# Side-chain replacements in a nanobody against a clan AA aspartic protease

The target is a clan AA aspartic protease from the TACK group, possibly a single domain of it.

Target sequence: MGIRVRVRIVVGERSLETSALLNSGFESDEPDVCIPVALARRLGLWPPQEVRGEDAFTAGGEVTLYVLSAQARIQLLAGGEVKSEAACVLVVNPYVDEVLLSDYVMDELGVVALSFRRGLWRHASDPPSTVRESEKPEYW

Starting nanobody, numbered sequentially along the chain: QLQLVESGGGLVQAGGSMRLSCAASGSISNENMGWHRQAPGKQRELVAAIGPRSTFYDDSVKGRFTISRDNTKNTVYLQMNSLKVEDTAVYYCARFDISRGFRLYWGQGTQVTVSS

Co-folded model of the target and the binder:
Amino acid sequence: MGIRVRVRIVVGERSLETSALLNSGFESDEPDVCIPVALARRLGLWPPQEVRGEDAFTAGGEVTLYVLSAQARIQLLAGGEVKSEAACVLVVNPYVDEVLLSDYVMDELGVVALSFRRGLWRHASDPPSTVRESEKPEYW
Amino acid sequence: QLQLVESGGGLVQAGGSMRLSCAASGSISNENMGWHRQAPGKQRELVAAIGPRSTFYDDSVKGRFTISRDNTKNTVYLQMNSLKVEDTAVYYCARFDISRGFRLYWGQGTQVTVSS
């Protein structure tokens, strides 16, 4: 199960929409959005131009994650409109096939989880009685 | 906790082939599995990964290595062809868990030595 929300990822002139899983991912003080290699390729971001400094590192000790230097934004989509938007750090993870949102990005976008098991959430700006349902998975 | 045991490593001449196996103590059908390697004095690096719906290969091994799985045997394989001296490393099987803070679970490793 889990909670998935519709998002648009924006890098320069490029963008795409996908469902994204609300998951704690790796814990970070940064607005990390974990993306599959296939999605990074679709955005013209794969392979990274350079692998040094901030472009790639091992997170969680043993997993190589590719932190992209491109400036990115993520938009939360609900009801056919942009509900909120935040700057984000795109992190390519070769192990995953869907987009994962960090706890940091969830908070920045105003996503409030109501039930992970039932797939229920709301936005911080929603009327008090609004309950939203999880989107279907989208795999890359 | 899922136990991972690698086998199949050894000495091989450059240009040769070798298949590594990783036996898991439980089901891997919905797991994200991978092979990493660590050469002397280098950081451990991801070589190939396999999930329920996708595979990934590092550019250095594309076209030469093939990752596969047999879910009925709870086993992941790494077929390594056209081996180079640069492929010399300890190879580790891994399971990647996205549900609890991006955890990796490792096997003990198996040595692959490619001689010129």

All structures and changes in binding described here are predictions, not measurements.

## CDR1 and CDR3 around target Y95

The first round makes the replacement G34V in CDR1, where the glycine only grazes target Y95. The variant scores far below the starting nanobody, which remains the working design. No reliable binding pose emerges. Valine branches immediately beside the backbone, and that shape may be hard to accommodate here.

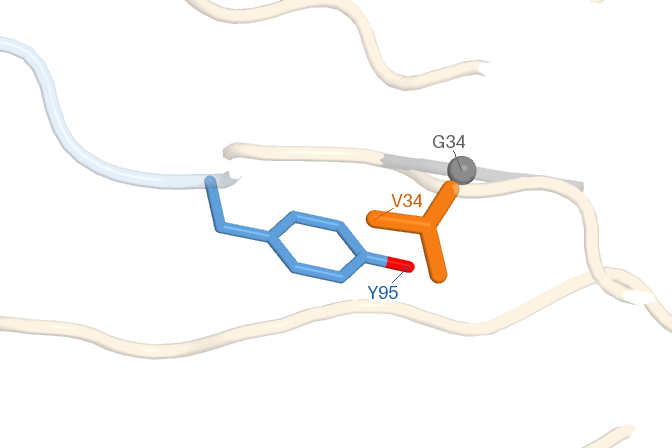
G34V beside target Y95, overlaid on the earlier pose, with the old side chain gray, the new one orange and the target blue. In every panel, a dashed line is a polar contact in that particular model; the text counts only contacts that most of the models share.

The next round tests F96L, at a CDR3 phenylalanine that rests against target V63, N93 and Y95. The replacement is predicted to be neutral and is not kept. Leucine retains only the contact with target Y95, suggesting that a smaller hydrophobic side chain can do the essential work of the ring.

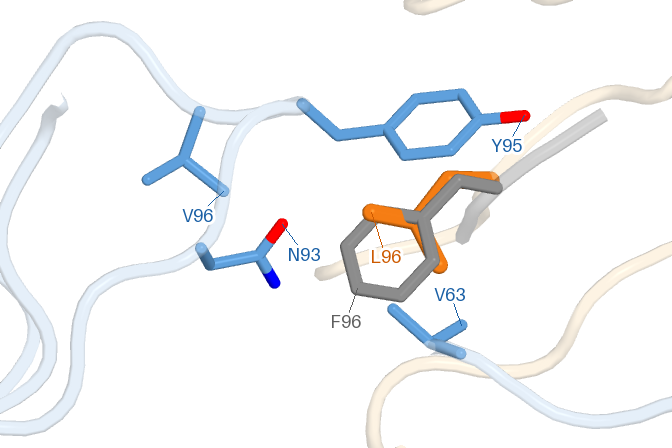
F96L with target V63, N93, Y95 and V96.

F96Y+I98T+L104Y puts hydroxyl groups at three hydrophobic CDR3 positions. Binder F96 and L104 share target V63 and Y95, while I98 lies against target L100. Predicted affinity falls sharply, and the complex cannot be modelled with confidence. Burying polar groups on this largely nonpolar surface may be costly, although no single replacement can be blamed.

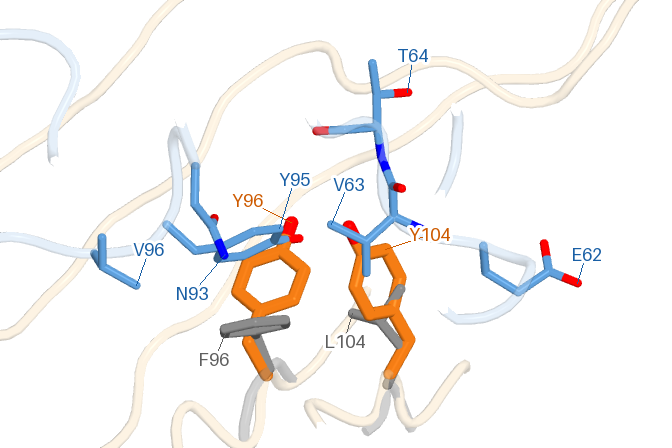
L104Y and F96Y overlaid on the earlier pose, near target E62, V63, N93 and Y95.

N32D+G101F alters two marginal contacts, those of CDR1 N32 with target Y95 and CDR3 G101 with target G25. The pair ranks far worse and has no dependable pose. The new charge may be poorly placed, or the CDR3 loop may rely on the small size and flexibility of glycine.

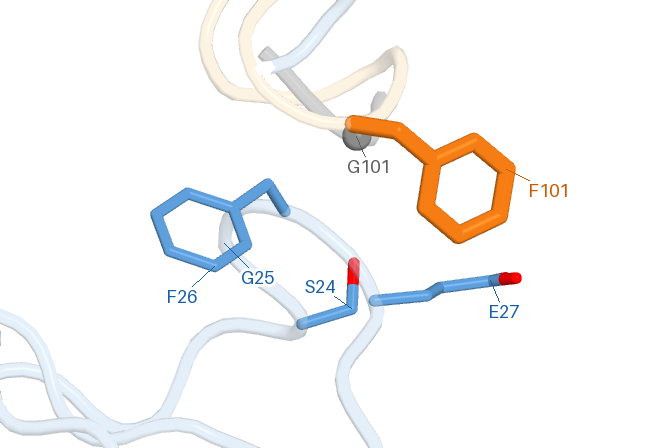
G101F overlaid on the earlier pose, beside target S24, G25, F26 and E27.

In E31Q+N32R+F96L, the leucine tested earlier joins two CDR1 replacements. Binder E31 has no lasting contact, N32 brushes target Y95, and F96 meets target V63, N93 and Y95. The combination scores below the working design. Arginine now lies against target Y95 and V96, and leucine against target V63 and Y95, so the contacts do not readily explain the loss. Since F96L alone is neutral, the CDR1 replacements are the likelier cause.

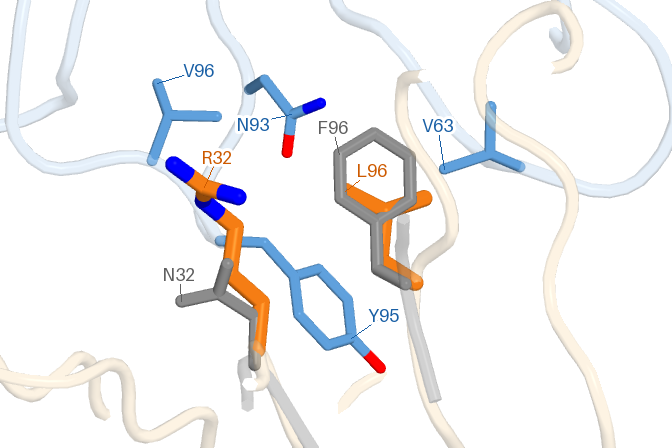
F96L and N32R with target V63, N93, Y95 and V96.

G34S+G101L gives side chains to the two glycines that lightly touch target Y95 and G25, respectively. It is predicted to be strongly deleterious, and no convincing pose is found. As with G101F, a loss of backbone freedom in CDR3 is plausible, but the serine could equally contribute.

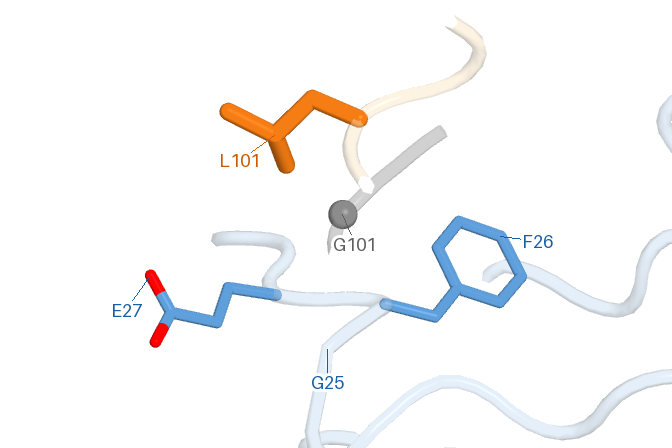
G101L beside target G25, F26 and E27.

## CDR3 and the surface around target F26 and L100

G101K+F102L+L104S lies wholly within CDR3. Binder G101 skims target G25, F102 sits on target F26, C34 and L100, and L104 covers target E62, V63 and Y95. The variant ranks far worse, leaving the starting sequence as the working design. Its placement is uncertain, but shrinking two hydrophobic side chains probably sacrifices buried surface, in addition to any cost of losing the glycine.

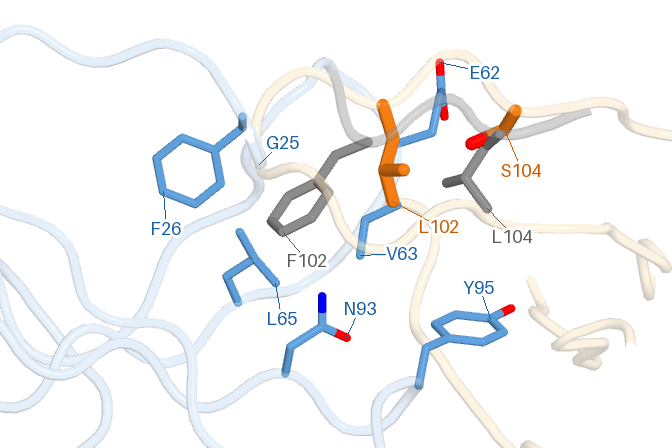
F102L and L104S overlaid on the earlier pose, with target F26, E62, V63, L65 and Y95.

N32Y+I98V+F102W changes the light contact of binder N32 with target Y95, the contact of I98 with target L100, and the ring on target F26, C34 and L100. Predicted affinity rises, and all three replacements enter the working design.

Binder Y32 lies along target Y95, V96 and D97 and hydrogen-bonds to the aspartate. W102 keeps the phenylalanine's partners, reaches target L65 and forms a hydrogen bond to target N23. V98 trades its packing for a backbone hydrogen bond to the same asparagine. Both new aromatics combine a broad surface with a hydrogen-bond donor, which may explain the gain, though neither is tested alone.

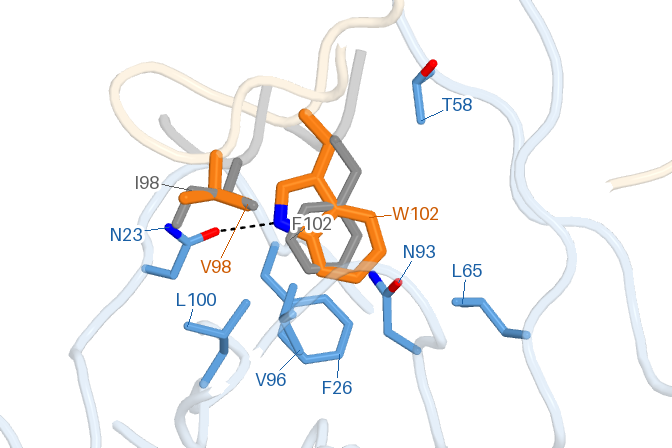
F102W and I98V with target N23, F26, T58, L65 and L100.

## The base of CDR2 and the CDR3 loop

A49P+F96P+L104D replaces three neighbours of target Y95, one in CDR2 and two in CDR3. In the working design, F96 also touches target V63 and V96, while L104 lies along target G61 to V63 and shares a backbone hydrogen bond with target A59. The variant scores far lower and adopts a different pose. P49 still meets target Y95, but P96 and D104 make no stable contact. Proline may distort the binder's strands, and aspartate is a poor substitute for a packed leucine.

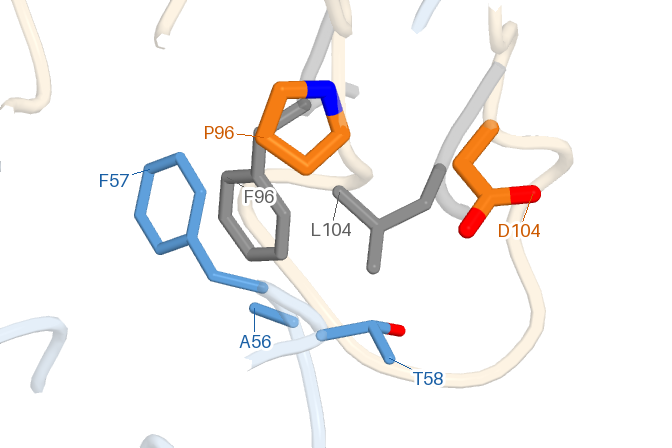
L104D and F96P near target A56, F57 and T58, with the old binder overlaid on the new pose.

A49M alone lengthens the alanine that sits against target Y95. Predicted affinity drops steeply, with no well-defined complex. The space beside the tyrosine appears to suit a methyl group much better than a long side chain projecting from this position.

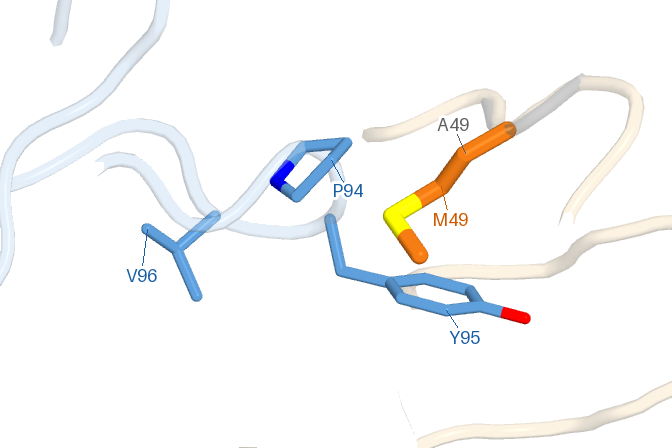
A49M overlaid on the earlier pose, beside target P94, Y95 and V96.

R100P+R103K exchanges two CDR3 arginines, the first without a persistent contact and the second resting on target A59. The pair is predicted to be beneficial and is carried forward. Binder P100 only grazes target S24 and G25, and K103 has no steady partner in this model, so contacts do not account for the gain. Proline might hold the loop nearer its bound shape.

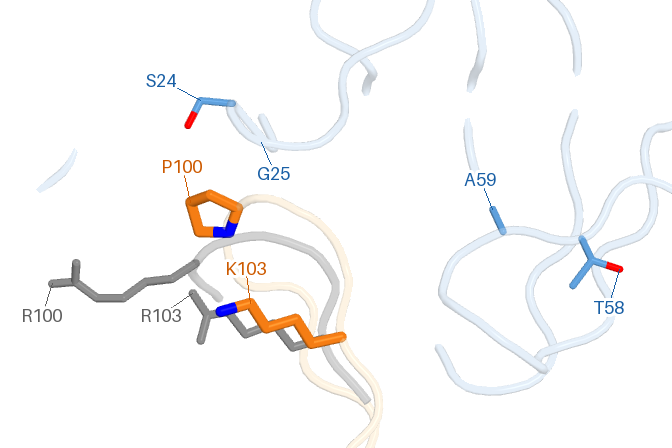
R103K and R100P with target S24, G25, T58 and A59.

## The binder loops around target D97 and V63

R53G+V98I removes a CDR2 side chain that lies on target Y139 and restores the original isoleucine in CDR3, where valine currently contacts target N23 and L100. The variant ranks better and becomes the working design. I98 keeps both contacts. In CDR2, the backbones of G53 and S54 now hydrogen-bond to target D97, and P52 settles against target Y139. Glycine may allow the turn to close around the carboxylate, although the isoleucine could also contribute.

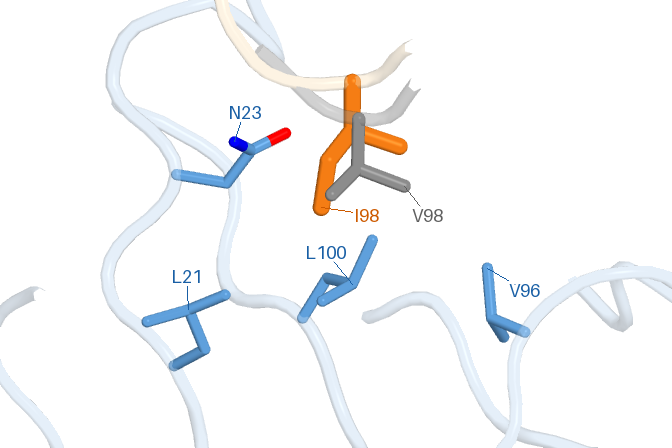
V98I with target L21, N23, V96 and L100.

Y32F+G51A deletes the hydroxyl of the tyrosine that hydrogen-bonds to target D97 and adds a methyl to a CDR2 glycine just touching that residue. The variant scores far below the working design and cannot be placed reliably. Loss of the hydrogen bond, crowding of the CDR2 turn, or both could be responsible.

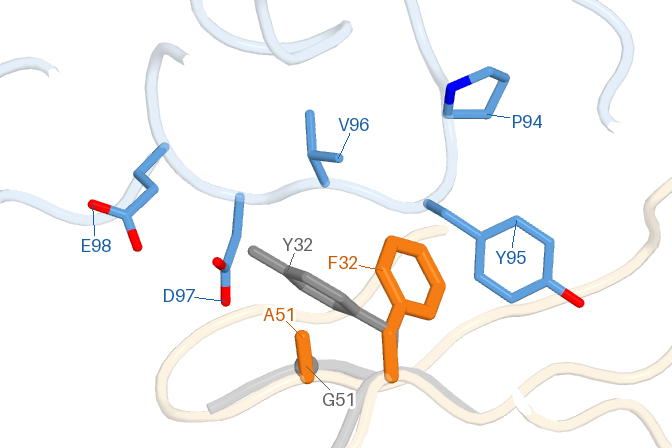
Y32F and G51A overlaid on the earlier pose, along target P94 to E98.

F56L+I98W+L104H alters three hydrophobic contacts: CDR2 F56 on target V37 and P94, I98 on target L100, and L104 on target E62, V63 and Y95. The set is predicted to be strongly deleterious and yields no trustworthy pose. Tryptophan may be too large where isoleucine and valine fit, while the other replacements may weaken nonpolar packing.

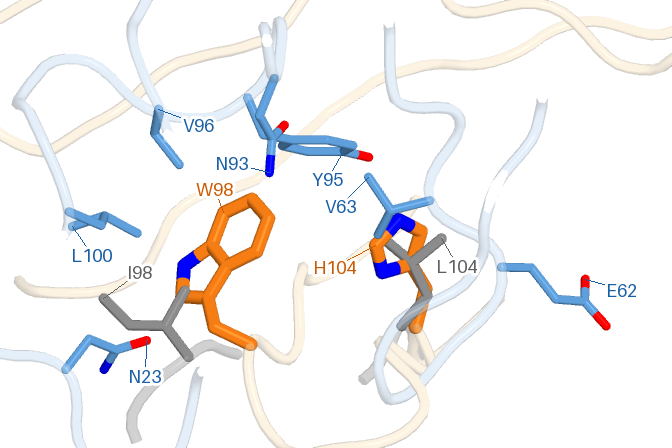
I98W and L104H overlaid on the earlier pose, with target N23, V63, Y95 and L100.

## CDR1 and CDR2 along the target loop from P94 to D97

M33L+G51R changes residues in slight contact with target Y95 and D97, respectively. Predicted affinity falls markedly. L33 behaves much like the methionine, while R51 lies on target Y95 and D97 and hydrogen-bonds to the backbone of target P94 and V96. However, binder G53 and S54 lose their bonds to target D97, and P52 leaves target Y139. The arginine's new contacts apparently fail to repay the disturbance of the turn.

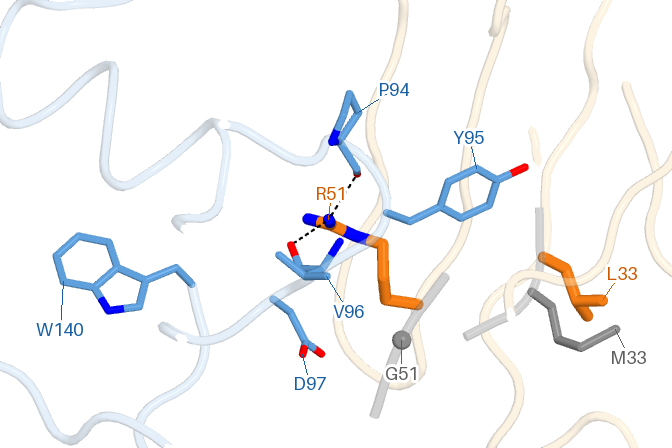
G51R and M33L with target P94, Y95, V96, D97 and W140.

M33G+G34R replaces adjacent CDR1 residues that each brush target Y95. It ranks far worse, and no credible pose results. The methionine may help support the nanobody's fold, and arginine may bring an uncompensated charge into the space beside the tyrosine.

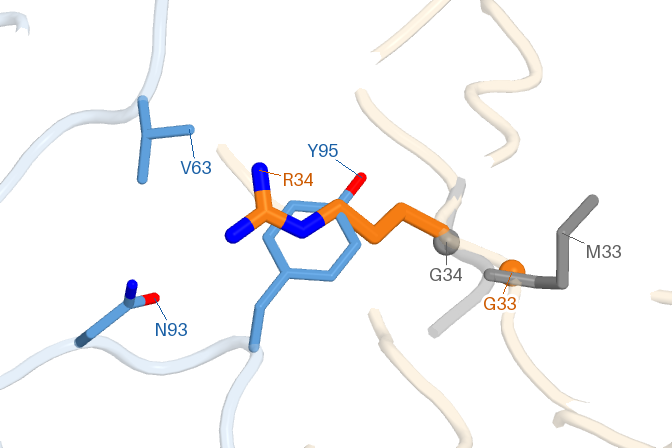
G34R and M33G overlaid on the earlier pose, near target V63, N93 and Y95.

G51S+L104Y returns to the glycine bordering target D97 and the leucine on target E62, V63 and Y95. The pair scores far below the working design. S51 hydrogen-bonds to target D97, and Y104 retains target V63 and Y95. Yet binder P52, G53 and S54 lose the same contacts as with G51R, suggesting that even a small side chain at position 51 displaces the turn. A cost from the tyrosine cannot be excluded.

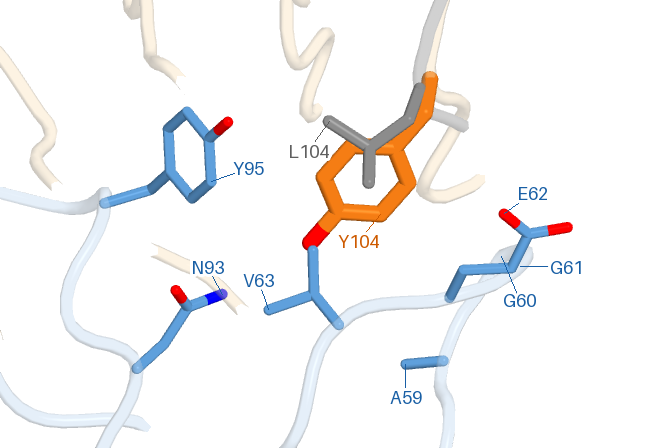
L104Y with target A59 to V63, N93 and Y95.

G34L places leucine at the CDR1 glycine that grazes target Y95. Predicted affinity rises, and the replacement is kept. L34 packs against the tyrosine, which binder A49 and L104 no longer do. Binder Y32 gains a hydrogen bond to the backbone of target D97, F96 reaches target V96, and L104 meets target G60. Leucine branches one carbon farther out than valine and may therefore reach the ring without crowding the backbone. G34V was tested in the starting sequence, however, so the intervening replacements may also matter.

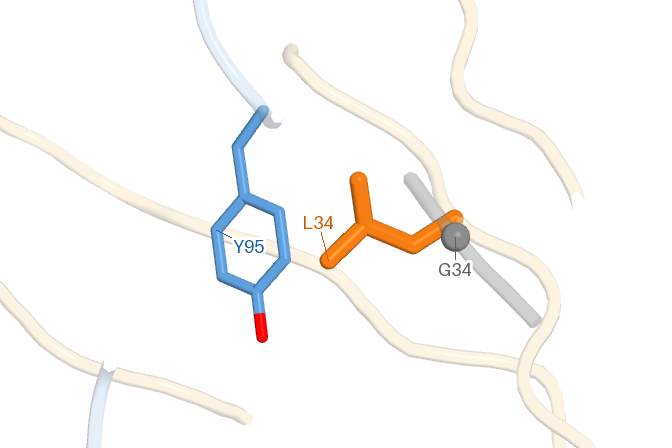
G34L beside target Y95.

## The interface as a whole

The best design carries N32Y+G34L+R53G+R100P+F102W+R103K. It ranks far better than the starting nanobody, and its interface is predicted with confidence.

Final sequence: QLQLVESGGGLVQAGGSMRLSCAASGSISNEYMLWHRQAPGKQRELVAAIGPGSTFYDDSVKGRFTISRDNTKNTVYLQMNSLKVEDTAVYYCARFDISPGWKLYWGQGTQVTVSS

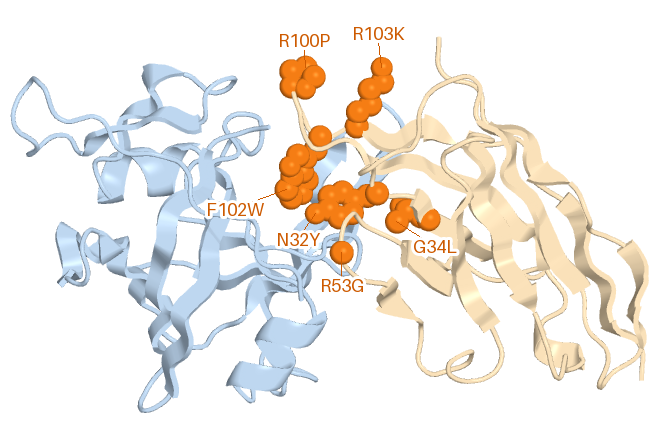
The final complex, with the target pale blue, the binder pale orange and the side chains that differ from the start shown as orange spheres.

The predictions favor a binder that encloses target Y95 in mostly hydrophobic side chains: Y32, L34, F96 and the framework residues L46 and H36, the last also supplying a hydrogen bond. Leucine is tolerated at binder position 96 in the starting sequence, and F56 extends the nonpolar surface to target V37 and P94. At target D97, the favored partners are neutral hydrogen-bond donors, namely binder Y32 and the backbone of a CDR2 turn with glycines at 51 and 53.

In CDR3, the predictions favor tryptophan at 102 against target F26, C34, L65 and L100, with a hydrogen bond to target N23. They also favor a medium-sized aliphatic residue at 98 and leucine at 104 beside target V63, while proline at binder position 100 may help shape the loop.

The clearest things to avoid are methionine at binder position 49 and valine at 34, each tested alone. Evidence from combined replacements also argues against side chains at glycines 51 and 101, polar or charged residues at 34 and 104, proline at 49 or 96, and loss of the hydroxyl at 32. Added contacts are not predicted to help when they come at the expense of the backbone hydrogen bonds to target D97.